Designing a minibinder for a VOC family protein

The target is a VOC family protein from Gammaproteobacteria.

Target sequence: MVGSLGDCMASFAYVTLQVGDIPRVRDWYVEVVGLHLERETAGQIAVLRGEGGCRLCLESGPPVSEPSRVDLLFEVASVDETHARLVRRGATFWRGPTDELYGHRNAILFDPVGHKVEFFERLAET

Starting binder: GEKTITVLTFYWKANGNVKQVEETIPVGETPDFEKQVEKLDDPPVYVKTMVRDEKNKVAEASASVSKDASDAEVAAVAERLFREAVAALQ

The predicted pose of the binder on its target:
């Protein structure tokens, strides 16, 4: 019955985005976010993995006619270092490194199909 | 310097492709949305305008548009969304 206390727990494994141009979106997440291509089937799916084991899946799907209301957050060791590196490589950020009242430092940009992407780090408690 | 705002306008097309246009303009000015829309390859079906001031305060507005809307009608929607977003910065 101890297993019953854990039976309601689930692992958050990954998120799937339906996109019309998998290679374009895949390459952006590999080059900008730093995800690793774990596997792919051309024209059908690309599975990307981060250092924490969470996966972002890009699947072929019908084009969408309005933006997603879902934001993607990627934890990094240093938002300032990540921002500086990506700016040197030509990325444009909507908002550079900023401290939030809820204890994160973040920087914000958008992927090629309009999803908001944040890099964040957790600030020390006060 | 001169006070500015940054405006990011998204145009979603029926085929799922998105055009993003980012501009930094003086406060009180308006982007040339007719020129932006004129340059689109395909008519959009959804428009979103985001604005950010120099203090990093942000606001946005968005709306669907008819696939049959003229360029002028789309630009008018984009301008209305821009004005709504700027007003929300207040």
């Amino acid at each position: 019955m101890v297993g019953s206390l854990g039976d309601c727990m689930a692992s958050f494994a990954y998120v799937t985005l339906q996109v019309g141009d998998i290679p374009r979106v895949r390459d952006w997440y590999v080059e900008v976010v730093g995800l690793h291509l774990e596997r792919e089937t051309a024209g059908q799916i690309a599975v990307l993995r981060g250092e924490g084991g969470c996966r972002l899946c890009l699947e072929s799907g019908p084009p969408v006619s309005e933006p997603s209301r879902v934001d993607l957050l990627f934890e990094v060791a240093s938002v300032d270092e990540t921002h500086a590196r990506l700016v040197r490589r030509g990325a444009t950020f909507w908002r550079g490194p900023t401290d939030e009242l809820y204890g994160h430092r973040n920087a914000i940009l958008f992927d090629p199909v309009g999803h908001k992407v944040e890099f964040f780090e957790r600030l020390a408690e006060t | 310097g001169e006070k500015t705002i940054t405006v990011l306008t998204f145009y979603w097309k029926a085929n799922g492709n998105v055009k993003q246009v980012e501009e930094t303009i003086p406060v009180g000015e308006t982007p040339d949305f007719e020129k932006q829309v004129e340059k689109l390859d395909d008519p959009p079906v959804y428009v979103k305008t985001m604005v950010r001031d120099e203090k990093n305060k942000v606001a946005e507005a968005s709306a669907s548009v008819s696939k049959d809307a003229s360029d002028a009608e789309v630009a008018a929607v984009a301008e209305r969304l821009f004005r709504e977003a700027v007003a929300a910065l207040q």

All structures here are computed, and so is every verdict on whether binding rises, falls or holds; nothing was measured.

1. Which way do A14→G and N15→S shift predicted affinity from the baseline, meaning the best design so far? Result: Neither way; affinity is likely about the same, and the starting design stays. Both binder residues sit in a loop and only graze target P63, so they seem to contribute little. The mutant cannot be placed reliably on the target, leaving its contacts uncertain.

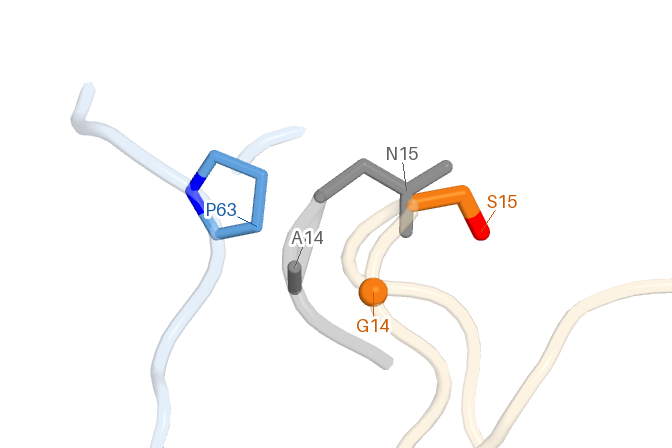
A14→G and N15→S near target P63, with old side chains gray, new ones orange and target residues blue. These views use one predicted model apiece and draw its polar contacts as dashes; only those that persist from model to model count as bonds in the text.

2. Does the E22→Y mutant outperform the baseline at binding? Result: Yes, by a wide predicted margin, and it becomes the baseline. On the binder's second strand, glutamate hardly reaches target T92, whereas tyrosine rests against both T92 and W94. An uncharged ring probably suits the neighboring tryptophan better than a carboxylate, which is costly to shield from water.

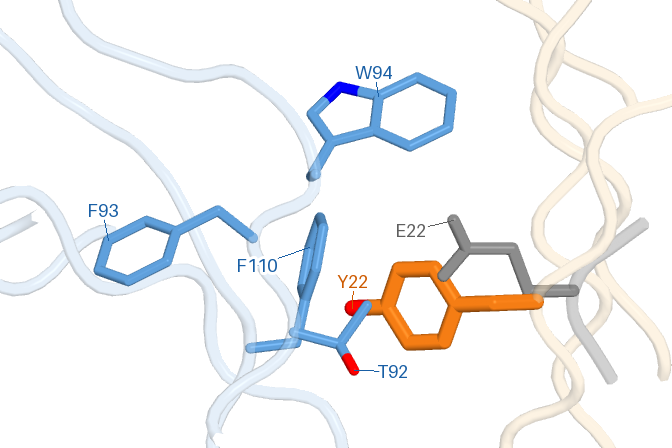
E22→Y beside target T92, F93, W94 and F110.

3. What binding outcome is expected from V7→I with Y22→Q? Result: Likely improved, and both swaps carry forward. Binder position 7, on the first strand, goes from no stable contact to brushing target W94. Q22 still lies against W94 and adds a hydrogen bond to the backbone of target F93, so an aromatic ring appears unnecessary here. That bond may help, but the two swaps' contributions cannot be separated.

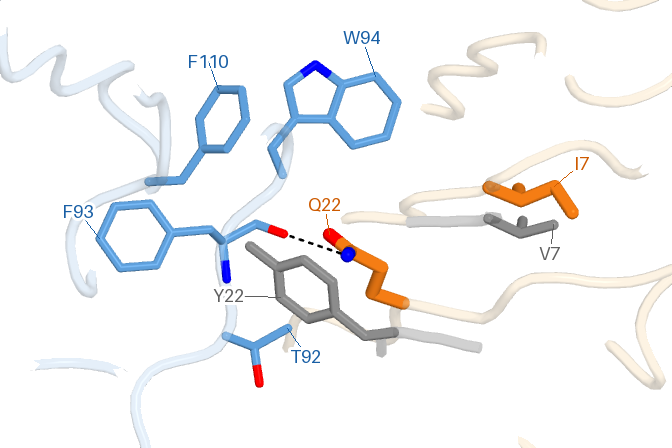
Y22→Q and V7→I with target T92, F93, W94 and F110.

4. Is predicted binding better after T6→V, or not? Result: It is much worse, so T6 stays. Both side chains on the binder's first strand lie against target W94, but the binder shifts its position in the mutant. Valine resembles threonine in shape, suggesting that the missing hydroxyl matters, though the contacts do not show why.

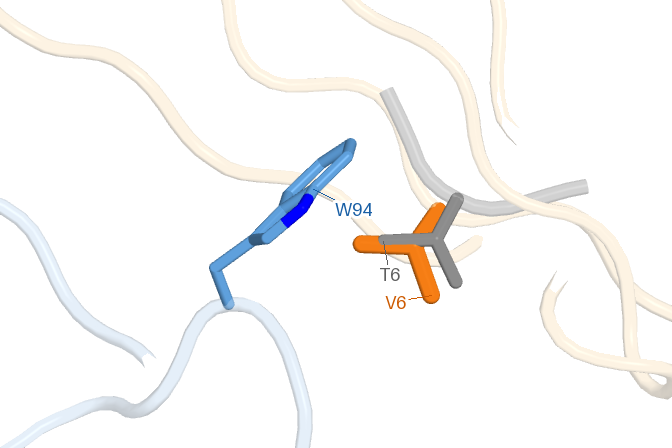
T6→V next to target W94.

5. In which direction do L8→T and W12→F move affinity? Result: Downward; affinity likely drops, and the baseline holds. Both sit on the binder's first strand. T8 meets target W94 and F110 as leucine did, but is smaller and more polar. F12 still touches target P67 but loses tryptophan's hydrogen bond to the V113 backbone, having no ring NH to donate. Either swap could be responsible.

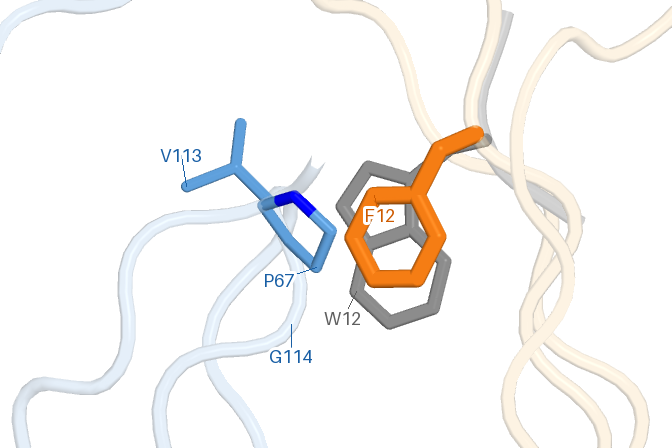
W12→F among target P67, V113 and G114.

6. Does the R52→I mutant bind better than the baseline? Result: No, it is predicted to do far worse and is set aside. From the binder's third strand, arginine hydrogen-bonds to the backbone of target W94 and lies against W94 and R95. Isoleucine's short, nonpolar side chain cannot make that bond, which may be why no dependable bound arrangement emerges.

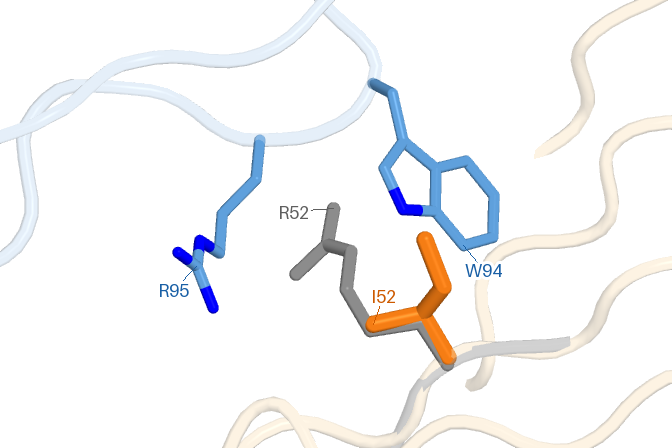
R52→I overlaid on the baseline's pose, with target W94 and R95.

7. How are Q20→T and Q22→A expected to compare with the baseline? Result: Binding is likely badly impaired, so both glutamines remain. They reach from the binder's second strand to the target backbone, Q20 bonding to D111 and Q22 to F93, with Q22 also touching W94. The replacements are probably too short to do the same, but the mutant's placement is unreliable and neither swap can be singled out.

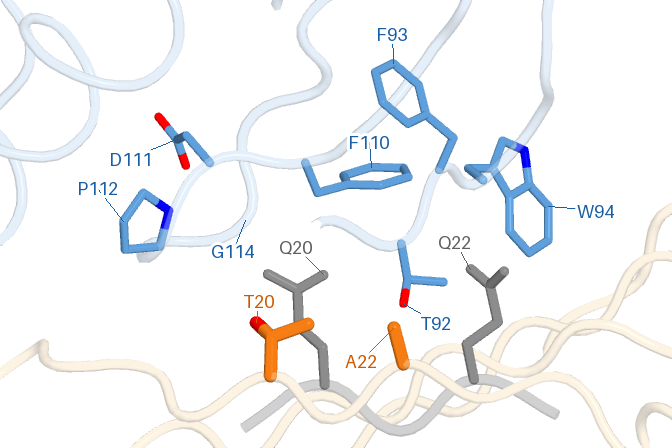
Q22→A and Q20→T facing target T92, F93, W94, F110 and D111.

8. Is binding better after R52→S, or not? Result: It is predicted to be worse, and R52 is retained. Serine still touches target W94 but loses the bond to its backbone and the contact with R95. A new backbone hydrogen bond between binder V18 and target P112 does not make up for this. Position 52 seems to need reach as well as polarity.

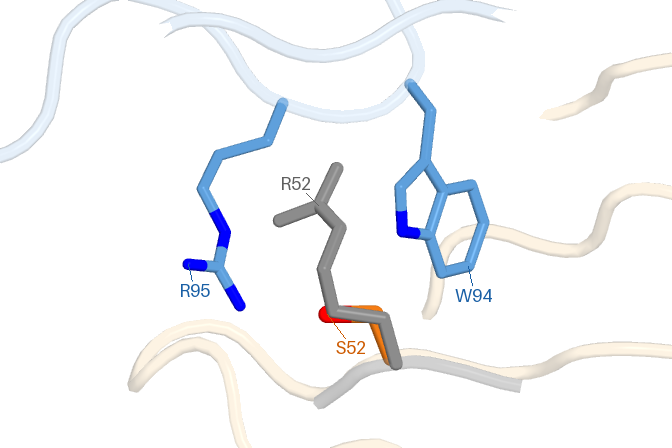
R52→S beside target W94 and R95.

9. Which way does affinity go with A14→M and V18→K? Result: Likely steeply downward, and neither swap is kept. In the binder's loop, position 14 exchanges a backbone hydrogen bond with target V64 for faint contact with P63 and V64. On the second strand, valine touched only target V113, while lysine spreads over P112, V113 and G114 and bonds to the D111 and P112 backbone. Binder Q20 loses its own bond to D111, so lysine may be competing with it, although M14 could also be costly.

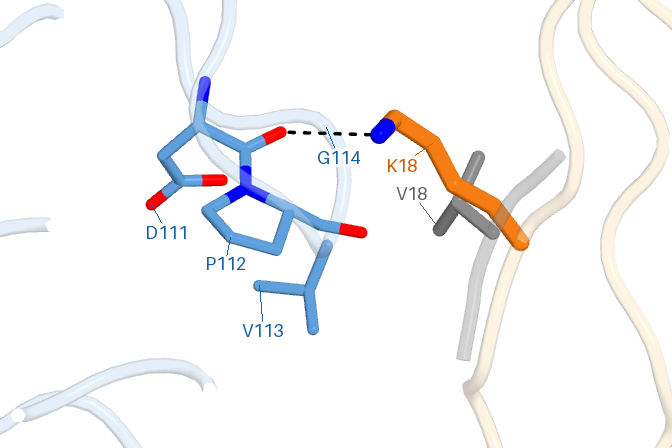
V18→K against target D111, P112, V113 and G114.

10. Does the Q20→H mutant outperform the baseline? Result: No, it underperforms in the prediction, leaving Q20 in place. Histidine gives up the hydrogen bond to the target's D111 backbone and only skims F110 and D111, while binder Q22 picks up contact with target T92. A rigid ring probably cannot position its polar atoms as the flexible glutamine does.

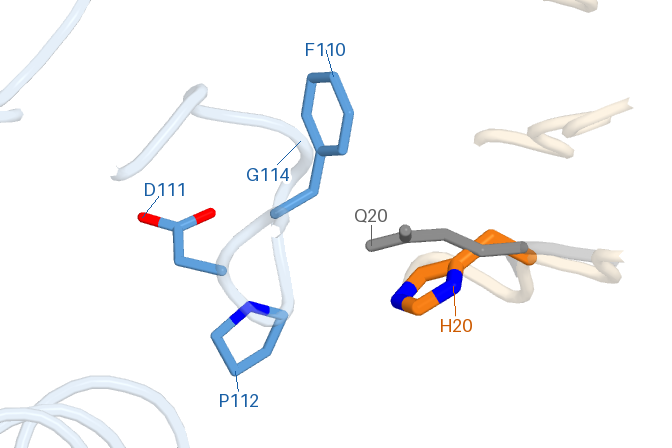
Q20→H near target F110, D111, P112 and G114.

11. What is the expected outcome of N17→F with R52→T? Result: Binding is likely impaired, and the baseline stands. On the binder's second strand, N17 just brushes target D21 and R24, while phenylalanine covers both plus V25, P112 and V113. T52 touches target W94 but loses the bond to its backbone and the R95 contact. Elsewhere, binder W12 gains contact with target S65, and V18 and Q20 gain bonds to the target backbone, but F10 leaves target G114. The earlier results at 52 make threonine a plausible cause; F17's own effect is unknown.

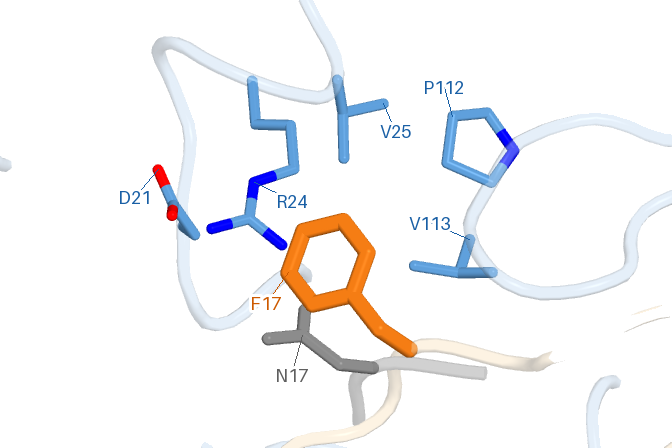
N17→F among target D21, R24, V25, P112 and V113.

12. Is predicted binding better after Q20→K, or not? Result: It is worse, so glutamine stays. Lysine bonds to the backbone of both target F110 and D111, where glutamine reached only D111, so the contacts alone do not explain the drop. Perhaps partly burying a charge costs more than the extra bond repays.

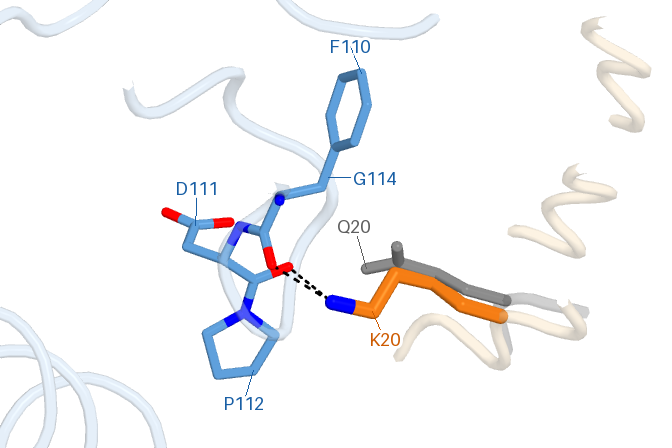
Q20→K facing target F110, D111, P112 and G114.

13. In which direction does V18→A shift affinity? Result: Upward; affinity likely rises, and this mutant is the new baseline. Alanine keeps valine's contact with target V113 and adds a backbone-to-backbone hydrogen bond with P112. Binder N17 also gains a bond to target D21, and Q20 one to the F110 backbone. The smaller side chain plausibly lets the second strand settle closer to the target.

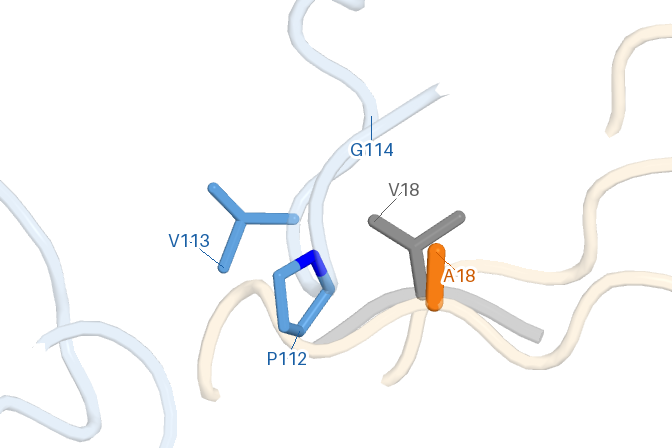
V18→A beside target P112, V113 and G114.

14. Does the Q20→M mutant beat the baseline at binding? Result: No, it is predicted to fall far short and is dropped. Methionine rests on target P112 but forfeits glutamine's bonds to the F110 and D111 backbone. The two side chains are similar in length, which points to the amide as the important feature.

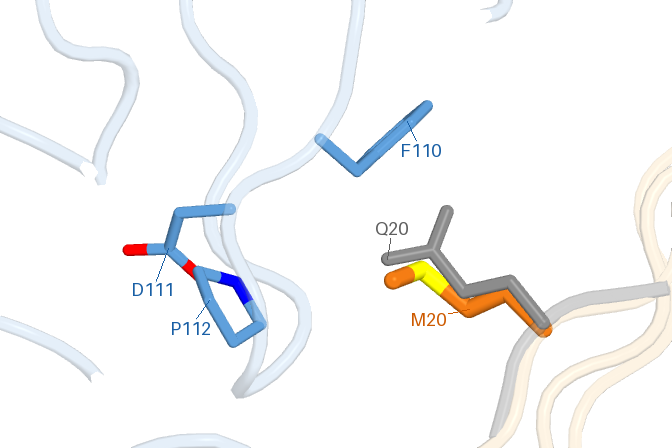
Q20→M near target F110, D111 and P112.

15. What should F10→P with P43→A do to binding? Result: It is likely severely impaired, and neither swap carries forward. On the binder's first strand, F10 lies against target F110 and G114, whereas proline makes no lasting contact. Binder N17, A18 and Q20 also lose their bonds to target D21, P112 and F110, respectively. Loop position 43 has no stable target contact either way. Proline, which lacks a backbone NH and tends to distort strands, is the likelier cause, though it was not tested alone.

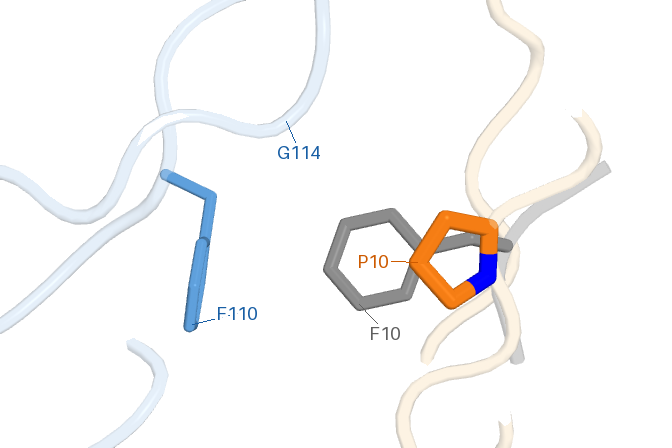
F10→P next to target F110 and G114.

16. Is binding better after A18→L, or not? Result: It is computed to be worse, so A18 remains. Leucine touches target P112 and V113, and its backbone bonds to R24, but the backbone bond with P112 disappears. Binder F10 also loses contact with target G114, and N17 its bond to D21. The added bulk seems to disturb the strand's close fit.

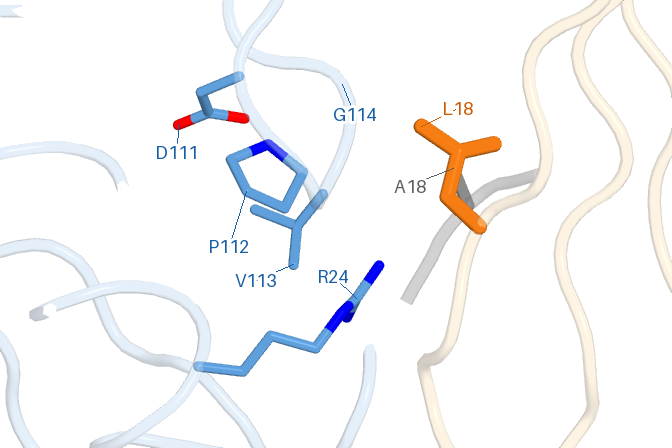
A18→L with target R24, P112, V113 and G114.

17. Which way do D71→N and A75→V push affinity? Result: Downward; affinity likely drops, and the baseline is unchanged. Both lie in the binder's second helix, with no stable target contact before or after, so the interface offers no explanation. An indirect effect on the binder's fold is possible.

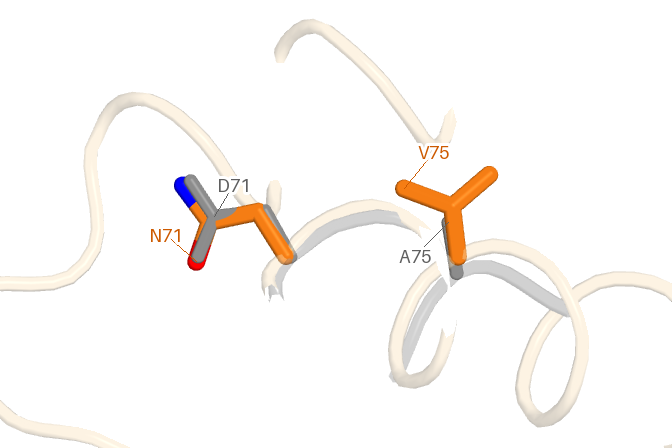
D71→N and A75→V, with no target residue near enough to show.

18. Does the A18→E mutant outperform the baseline? Result: No, its predicted binding is far weaker, and alanine is kept. Glutamate touches target P112 and V113 and bonds to the G114 backbone, while its own backbone bonds to R24. However, the backbone bond with P112 goes, as does binder Q20's bond to target F110. Bulk probably hurts again, and a charge beside nonpolar residues may add to the cost.

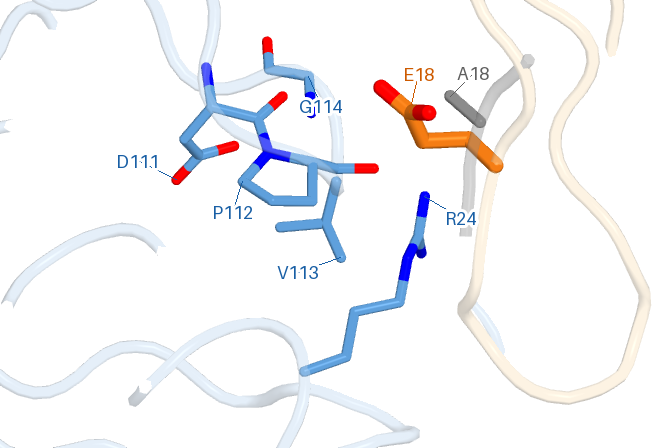
A18→E among target R24, D111, P112, V113 and G114.

19. What binding outcome is expected from R52→K? Result: Likely comparable to the baseline, which keeps R52. Like arginine, lysine lies against target W94 and hydrogen-bonds to its backbone. A long side chain with a positively charged donor at its tip appears to be enough, which fits the losses with isoleucine, serine and threonine.

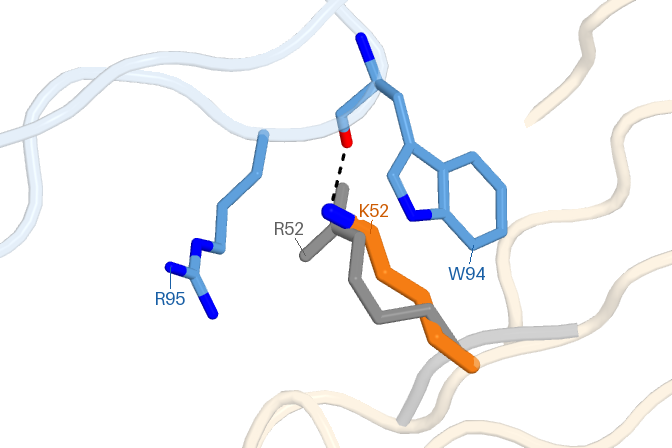
R52→K beside target W94 and R95.

The best design overall is mutant 13, which differs from the start by V7→I, V18→A and E22→Q. It is predicted to bind far better than the starting design, and its interface is modelled with confidence.

Final binder: GEKTITILTFYWKANGNAKQVQETIPVGETPDFEKQVEKLDDPPVYVKTMVRDEKNKVAEASASVSKDASDAEVAAVAERLFREAVAALQ

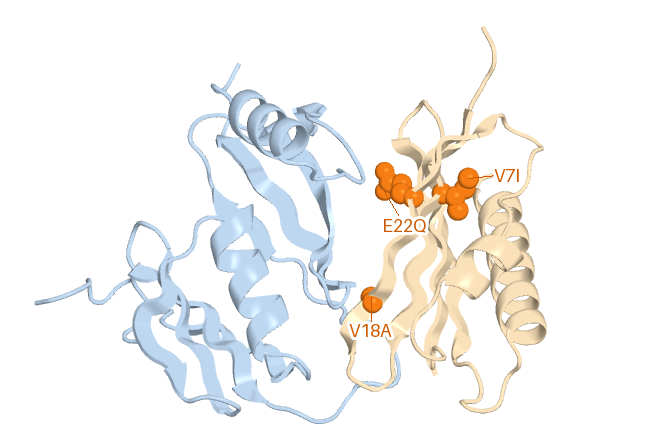
The whole final complex, with the target pale blue, the binder pale orange and side chains changed from the start as orange spheres.

What does this target want from a binder? The predictions favor a sheet that covers target W94 and F110 and makes hydrogen bonds to the nearby backbone. Binder L8, M50 and V58 supply nonpolar cover for W94, alongside T6, and L8, F10 and M50 meet F110. W12 bonds to the target's V113 backbone and, with Y46, rests on P67, while N56 touches target R95. Of these binder positions, only 6 was changed alone, and it prefers threonine to valine.

The clearest predicted preferences are a small alanine at binder 18, close to target P112 and V113; glutamine at 20, bonding to the F110 and D111 backbone; and arginine or lysine at 52, reaching the W94 backbone. Position 22 does well with an uncharged side chain that touches W94, either tyrosine or, in combination with I7, glutamine. The predictions disfavor bulk or charge at 18, histidine, lysine or methionine at 20, short side chains at 52, glutamate at 22 and probably proline at 10. Extra contacts tend not to pay when they displace existing bonds to the target backbone.